# Reading an antibody against an anti-sigma F factor antagonist, edit by edit

Our target is the anti-sigma F factor antagonist from Eubacteriales, a bacterial protein known for its part in controlling spore formation. The sequence may be one domain of it.

Target sequence: MDISFDVIGKNMIITMEKELDHHNAEIVRNAADKYIYTNKITNIIFDFKKTIFMDSSGIGVILGRYKMVSTLGGKISVVNVRPEVERILLLSGLYKLIKKYESLEEALENENV

The binder is an antibody Fv with a heavy chain (HC) and a light chain (LC), each numbered sequentially from its first residue.

Starting design: VH: QVQLVQSGAELKKPGSSVKVSCKASGYVHKFYSFNWVKQAPGQGLEWIGRIYHKLGYIHYNQDFKDKATLTVDKSTNTAYMELSSLRSEDTAVYYCARRYLGTDEDWGQGTLVTVSS VL: DIQMTQSPSTLSASVGDRVTITCKASENIFSNLSWYQQKPGKAPKLLIYGASKLQTGVPSRFSGSGSGTDFTLTISSLQPDDFATYYCGQYFGNALTFGQGTKVEVK

Structures and outcomes alike come from a computational model; nobody has measured them.

How does the starting design sit? HC covers target I8 and the late helix around L108 and E109. F31 touches all three, K30 forms a salt bridge with E109, and Y100 hydrogen-bonds to E105. LC covers the target's first residues, F5 and the helix from I27 to N39. F30 nestles among M1, F5, I27 and A31, E27 pairs with K34, and F92 rests on F5 and Y35. This is our first baseline.

## 1. HC Y52->D

What verdict would you give HC Y52->D, in the second heavy-chain loop, for binding the target? Favourable: predicted binding goes up, and D52 joins the baseline. Y52 hydrogen-bonds to the backbone of target V7 and touches I8. D52 bonds instead to the backbone of G9, while its neighbor L55 now reaches I8. Perhaps a short, polar side chain suits this spot, leaving the greasy contact to L55.

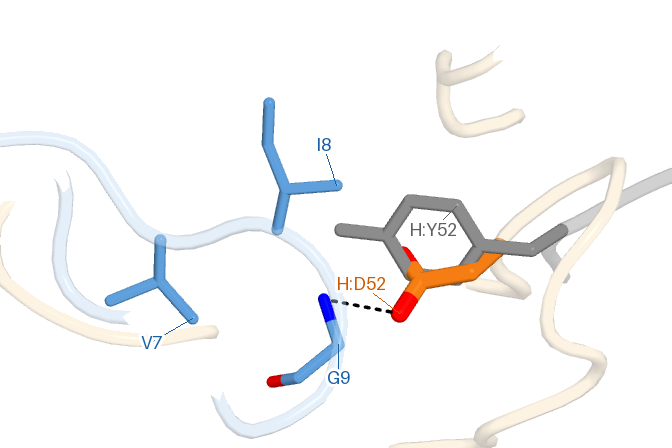
HC Y52->D near target V7, I8 and G9, with the old side chain gray, the new one orange and the target's residues blue. Each close-up shows one of several predicted models, with close polar atoms joined by dashes; only those that persist from model to model count as bonds in the text.

## 2. HC H29->R, HC T103->D, LC A95->S

Can you tell me whether the binder becomes less sticky with HC H29->R, HC T103->D and LC A95->S together? No, stickier, by prediction, and all three edits are carried forward. H29, in the first heavy-chain loop, hydrogen-bonds to target E105; R29 makes a salt bridge with it. Positive arginine plausibly suits negative glutamate. Positions HC 103 and LC 95 hold no steady contact before or after, and nothing here separates the three contributions.

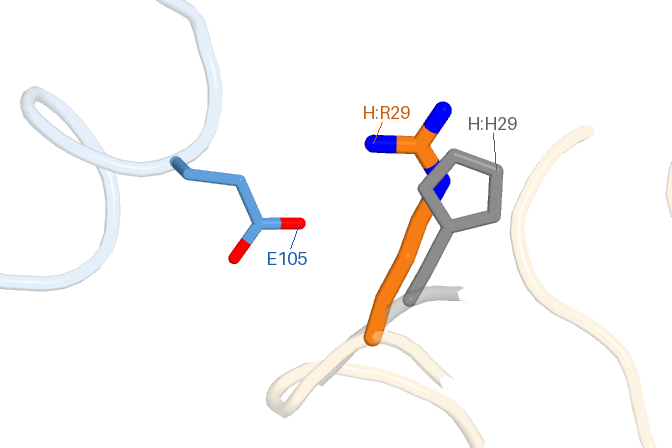
HC H29->R beside target E105.

## 3. HC D52->L

Does HC D52->L improve binding, or is it a liability? It's a liability, and a large one in the model's estimate, so D52 stays. In the baseline, D52 hydrogen-bonds to the backbone of target G9. Leucine's side chain cannot form such a bond, which may be part of the trouble. The model finds no dependable placement for L52, however, so its contacts can't tell us more.

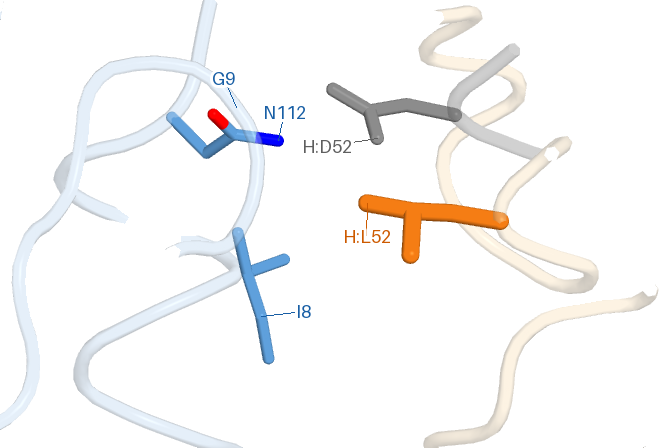
HC D52->L in the neighborhood of target I8, G9 and N112.

## 4. LC G93->L

Is binding lost with LC G93->L, in the third light-chain loop? No, it's gained, the model predicts, and L93 enters the baseline. G93 has no side chain to offer and only grazes V7, Y35 and N39. L93 sits against target F5, V7, M12 and Y35, and shares a backbone-to-backbone hydrogen bond with F5. A greasy side chain among largely greasy neighbors is a likely reason for the gain.

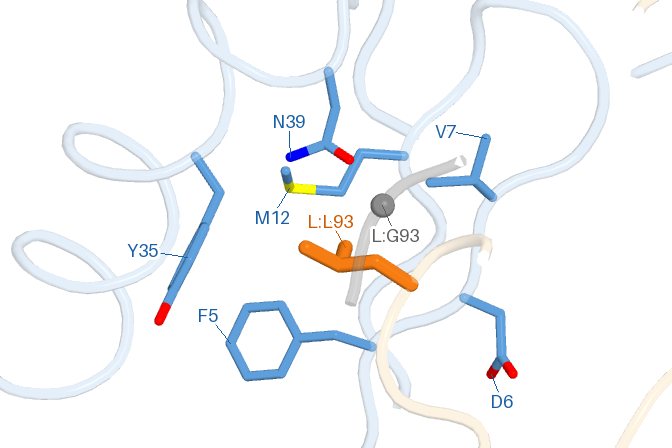
LC G93->L among target F5, D6, V7, M12, Y35 and N39.

## 5. HC V28->P

Does the HC V28->P mutant represent an improvement in binding? No; predicted binding is neither better nor worse, and the baseline is unchanged. Residue 28, at the edge of the first heavy-chain loop, has no steady target contact as valine or as proline. Nearby F31 picks up target I8, but that brings no clear benefit. With no direct contact at stake, a flat result is unsurprising.

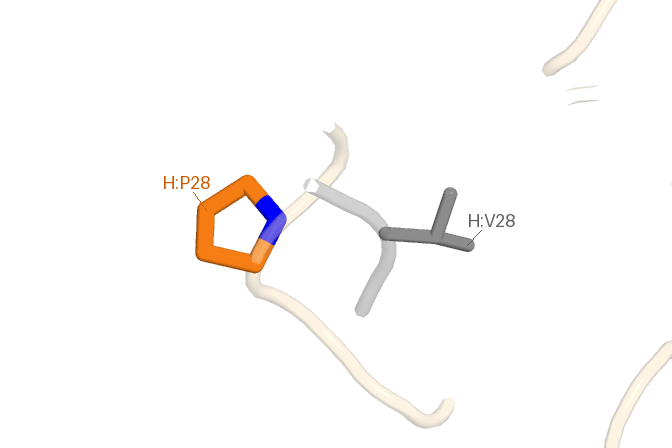
HC V28->P, with no target residue close enough to be drawn.

## 6. HC F31->Q, LC F92->I, LC L93->A

What verdict would you give HC F31->Q, LC F92->I and LC L93->A as a set? Neutral: predicted binding is about flat, and none is kept. Q31 gives up E109 but touches I8 and hydrogen-bonds to the backbone of L108. I92 still covers F5 and Y35. A93 loses F5, V7 and M12 as side-chain neighbors, yet keeps its backbone bond with F5. Two HC salt bridges vanish while LC E27 regains one with K34, so gains and losses may offset each other.

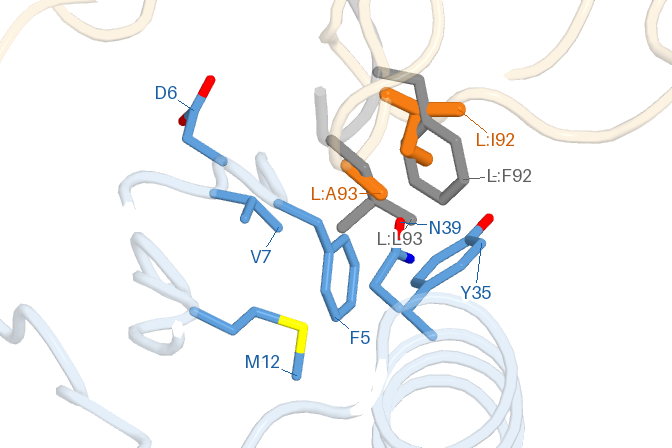
LC L93->A and LC F92->I near target F5, D6, V7, M12, Y35 and N39.

## 7. HC K30->H, HC L101->V, LC S31->N

With HC K30->H, HC L101->V and LC S31->N, does the binder become less sticky? Yes, far less, by prediction, and the baseline stands. K30's salt bridge with target E109 gives way to a glancing touch from H30. V101 actually gains neighbors, including I8 and I13, and N31 trades a bond to the backbone of M1 for one to D2. Salt bridges from HC R29 and LC K53 also disappear. Lost charge pairing is a reasonable suspect, though the edits can't be separated.

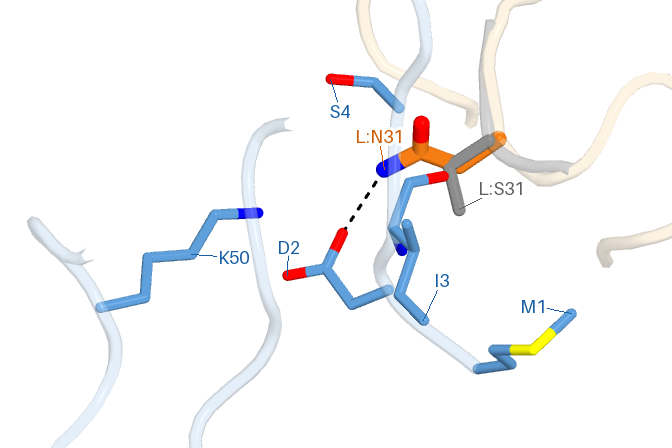
LC S31->N by target M1, D2, I3, S4 and K50.

## 8. HC F31->H

Does HC F31->H improve binding, or is it a liability? It's a liability on the model's reckoning, and F31 stays. The phenylalanine touches target L108 and E109; the histidine keeps only L108. Around it, the salt bridges of R29 and K30 and the D52 bond to G9 are lost, although L101 gains I8 and I13. Histidine is more polar than phenylalanine and perhaps fits less well against L108.

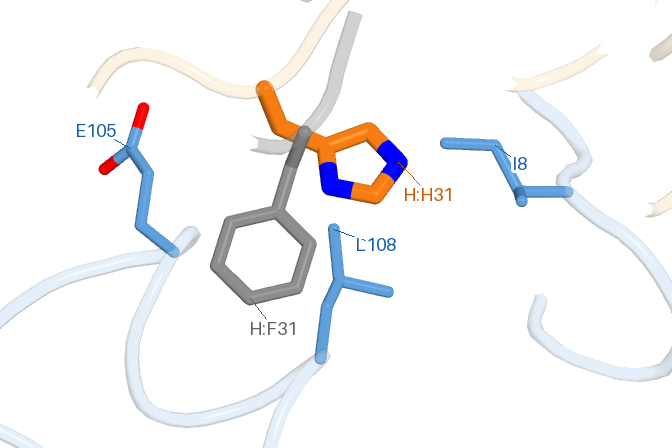
HC F31->H near target I8, E105 and L108, with the old binder laid onto the new pose.

## 9. HC V28->P, LC N28->A, LC F92->V

Is binding lost with HC V28->P, LC N28->A and LC F92->V together? No, it's gained, according to the prediction, and all three join the baseline. V92 keeps target Y35 but drops F5, while A28 barely meets Y35. Elsewhere, HC F31 and L101 reach I8 and LC E27 pairs with K34, though R29 loses E105. HC V28->P alone was flat on this same baseline, so the gain probably involves the LC edits. The contacts don't say which.

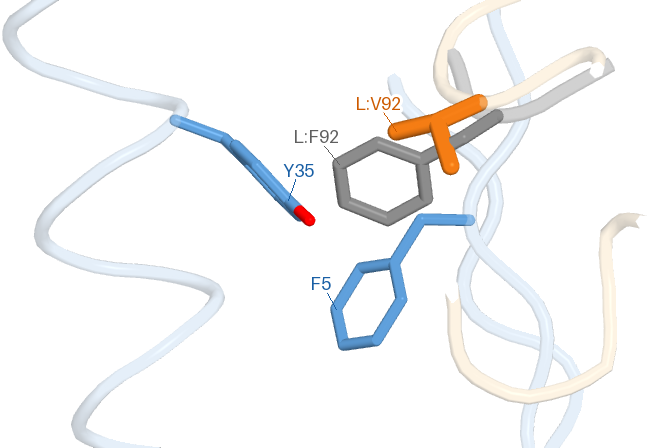
LC F92->V beside target F5 and Y35.

## 10. LC F30->I, LC S31->R, LC V92->E

Does the mutant with LC F30->I, LC S31->R and LC V92->E represent an improvement? No, a large predicted regression, and the baseline holds. I30 loses target I27 but touches K34. R31 gives up S31's bonds with D2 and I3, and E92 gains a hydrogen bond to Y35. The whole pose shifts, and E27's salt bridge with K34 goes. Placing a charge at LC 92, beside aromatic Y35, may be costly, but three edits share the blame.

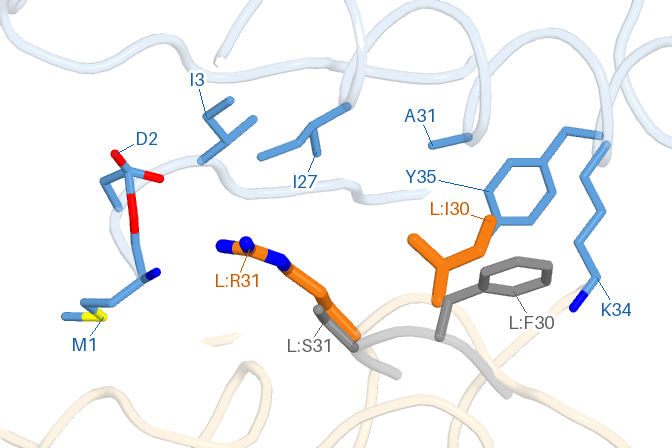
LC F30->I and LC S31->R around target M1, D2, I3, I27, A31, K34 and Y35, with the old binder laid onto the new pose.

## 11. LC F30->D

What verdict would you give LC F30->D, a lone edit in the first light-chain loop? Unfavourable: predicted binding falls by a large margin, and F30 stays. F30 sits against target F5, I27, A31 and Y35. D30 keeps F5 and hydrogen-bonds to Y35, but abandons I27 and A31. A charged side chain is a poor match for such greasy company, which likely explains the fall.

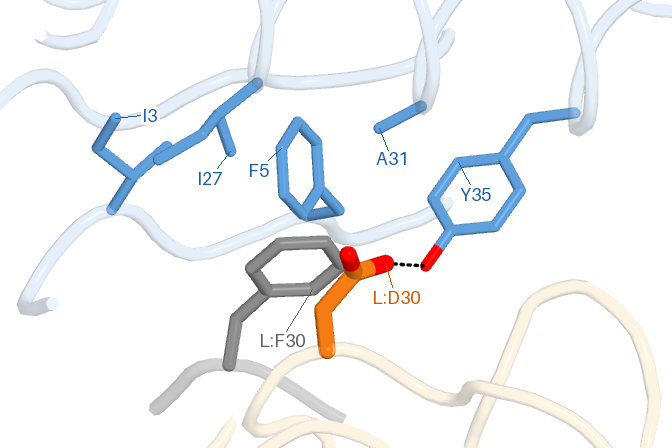
LC F30->D near target I3, F5, I27, A31 and Y35.

## 12. LC L93->R

Does LC L93->R leave the binder less sticky toward the target? Yes, far less, the model expects, so L93 stays. L93 touches F5, V7, M12, Y35 and N39 and shares a backbone bond with F5. R93 loses all of that, leaning on T38 instead, with its positive charge close to that of target K34. Like charges repel, a plausible part of the cost.

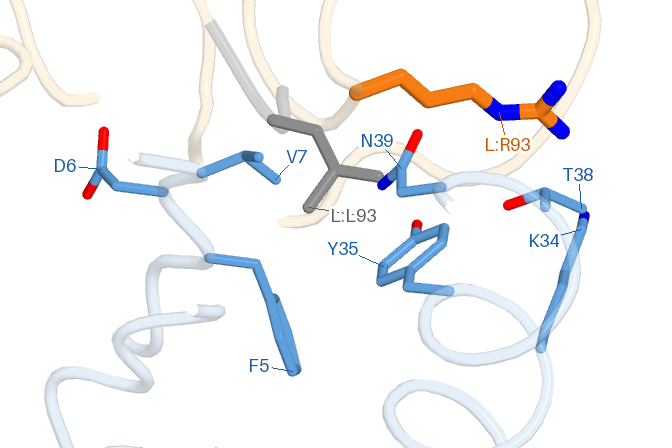
LC L93->R by target F5, D6, V7, K34, Y35, T38 and N39.

## 13. HC Y57->R, LC F30->M, LC Y91->N

Do HC Y57->R, LC F30->M and LC Y91->N improve binding, or are they a liability? Together they're a large liability, by prediction, and none is kept. R57 holds target G9 but loses K10. M30 keeps F5 and A31 but loses I27 and Y35. Residue 91 only skims F5 and D6 either way. Three new polar contacts, including R29 with E105, don't rescue the mutant. The thinner contact at LC 30 may contribute, since methionine lacks phenylalanine's aromatic ring.

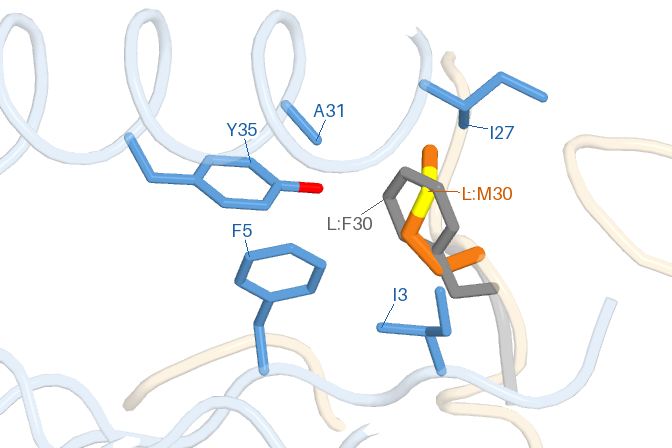
LC F30->M near target I3, F5, I27, A31 and Y35.

## 14. HC F31->L, HC L55->H, LC L93->P

Is binding lost with HC F31->L, HC L55->H and LC L93->P? Yes, predicted binding declines, and the baseline remains. L31 keeps I8 and L108 but not E109. H55 leaves I8 and N112, only grazing V113. P93 still touches F5, V7 and Y35 but loses M12, N39 and the backbone bond with F5. Swapping greasy L55 for more polar histidine may hurt, but the edits aren't isolated.

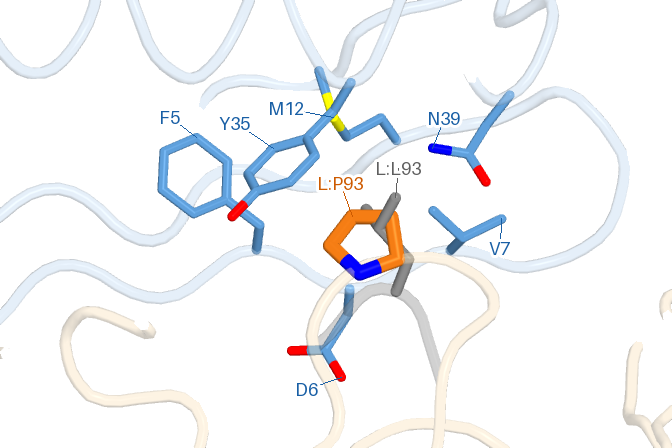
LC L93->P among target F5, D6, V7, M12, Y35 and N39.

## 15. HC L101->Y, LC A28->Q, LC F30->L

Does the mutant with HC L101->Y, LC A28->Q and LC F30->L represent an improvement? No, it is a large regression in the model's view, and the baseline stays. Y101 looks busier than L101, adding I13, L104 and a hydrogen bond to D47. Q28 gains a bond from its own backbone to Y35. L30, though, loses I27 and Y35 while touching M1 and I3. Losing the aromatic ring at LC 30 may outweigh the additions.

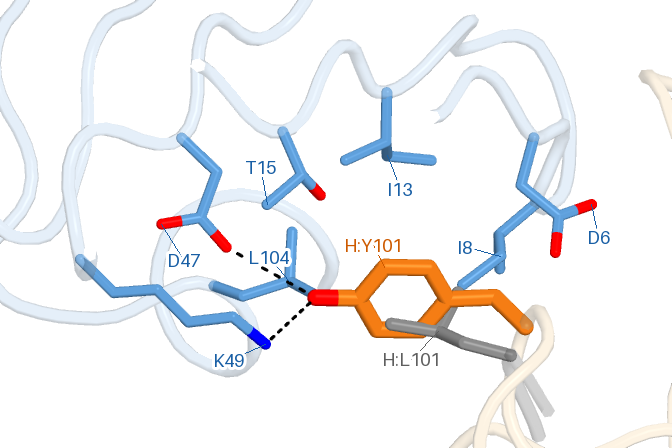
HC L101->Y near target D6, I8, I13, T15, D47, K49 and L104.

## 16. HC R50->M, HC L101->K, LC Y91->N

What verdict would you give HC R50->M, HC L101->K and LC Y91->N? Neutral: predicted binding stays about flat, and no edit is adopted. K101 trades target I8 for L104 and brings its charge near K49, which sounds unhelpful. Yet R29 regains its salt bridge with E105, and Y100 reaches L104. Positions HC 50 and LC 91 touch the target only lightly at best. Perhaps the new charge pairing offsets the like charges.

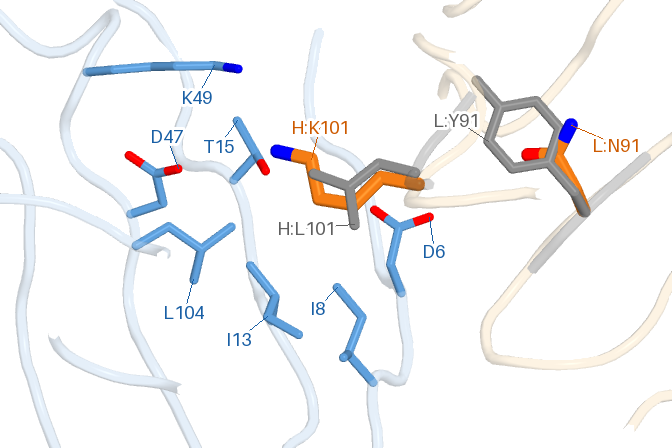
HC L101->K and LC Y91->N near target D6, I8, I13, T15, D47, K49 and L104.

## 17. LC L93->S

With LC L93->S alone, is the binder less sticky? Yes, less sticky by prediction, and L93 stays. S93 barely meets N39, losing L93's other neighbors and its backbone bond with F5. N32 and N94 each lose a hydrogen bond too, despite a new salt bridge between K53 and D2. Serine is small and polar, so it probably cannot replace leucine's greasy contact.

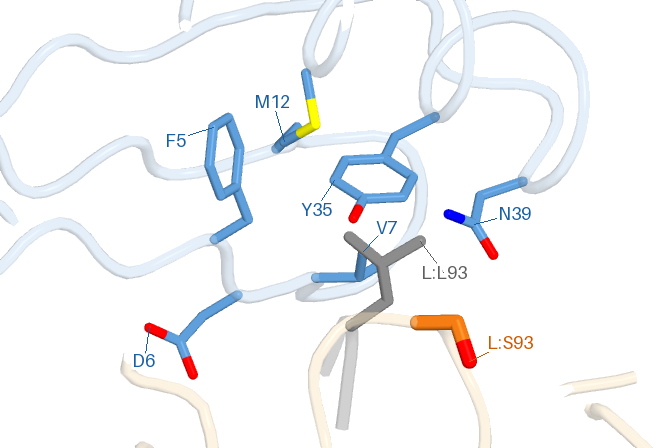
LC L93->S by target F5, D6, V7, M12, Y35 and N39.

## 18. HC K30->Y, LC E27->Y, LC A28->L

Do HC K30->Y, LC E27->Y and LC A28->L improve binding, or are they a liability? They're a large liability as modelled, and the baseline is kept. K30 loses its salt bridge with target E109, and E27 loses its own with K34; neither tyrosine finds a steady contact. L28 only brushes I27 and Y35. Uncharged tyrosine cannot replace either salt bridge, a likely reason for the drop, even with R29 now paired to E105.

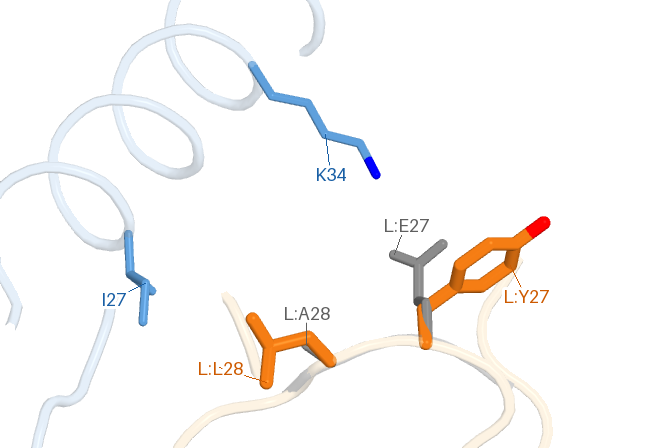
LC A28->L and LC E27->Y near target I27 and K34.

## What this target wants from a binder

The best design is the baseline reached with HC V28->P, LC N28->A and LC F92->V, on top of HC Y52->D, HC H29->R, HC T103->D, LC A95->S and LC G93->L. It is predicted to bind far better than the start.

Final design: VH: QVQLVQSGAELKKPGSSVKVSCKASGYPRKFYSFNWVKQAPGQGLEWIGRIDHKLGYIHYNQDFKDKATLTVDKSTNTAYMELSSLRSEDTAVYYCARRYLGDDEDWGQGTLVTVSS VL: DIQMTQSPSTLSASVGDRVTITCKASEAIFSNLSWYQQKPGKAPKLLIYGASKLQTGVPSRFSGSGSGTDFTLTISSLQPDDFATYYCGQYVLNSLTFGQGTKVEVK

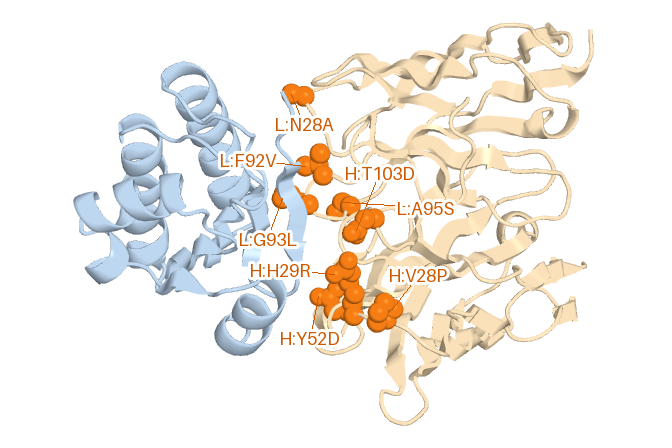
The whole final complex, with the target pale blue, the binder pale orange and the side chains that differ from the start shown as orange spheres.

What do the predictions favor? On the light chain, keep phenylalanine at 30, against F5, I27, A31 and Y35. Aspartate alone fails badly there, and isoleucine, methionine and leucine all appear in failing sets. At 93, favor leucine. Arginine and serine alone do worse, as does a set with proline, and all three lose the backbone bond with F5. Alanine keeps that bond in a set that comes out flat. At 92, valine sits in a winning set and glutamate in a losing one, so a small greasy residue is the safer guess.

On the heavy chain, aspartate at 52 is favored over tyrosine and, strongly, over leucine. Phenylalanine at 31 beats histidine; glutamine and leucine were tried only in company. Position 101 remains unsettled, because its variants never stood alone.

Charge should answer charge: lysine at HC 30 faces E109, and glutamate at LC 27 faces K34. Sets that remove these partners tend to fall, though one flat set also loses the K30 contact. R29's bond with E105 is a weaker guide, since it comes and goes in gains and losses alike. Above all, avoid putting charge into the greasy patch around F5 and Y35, and don't judge a mutant by its number of contacts alone.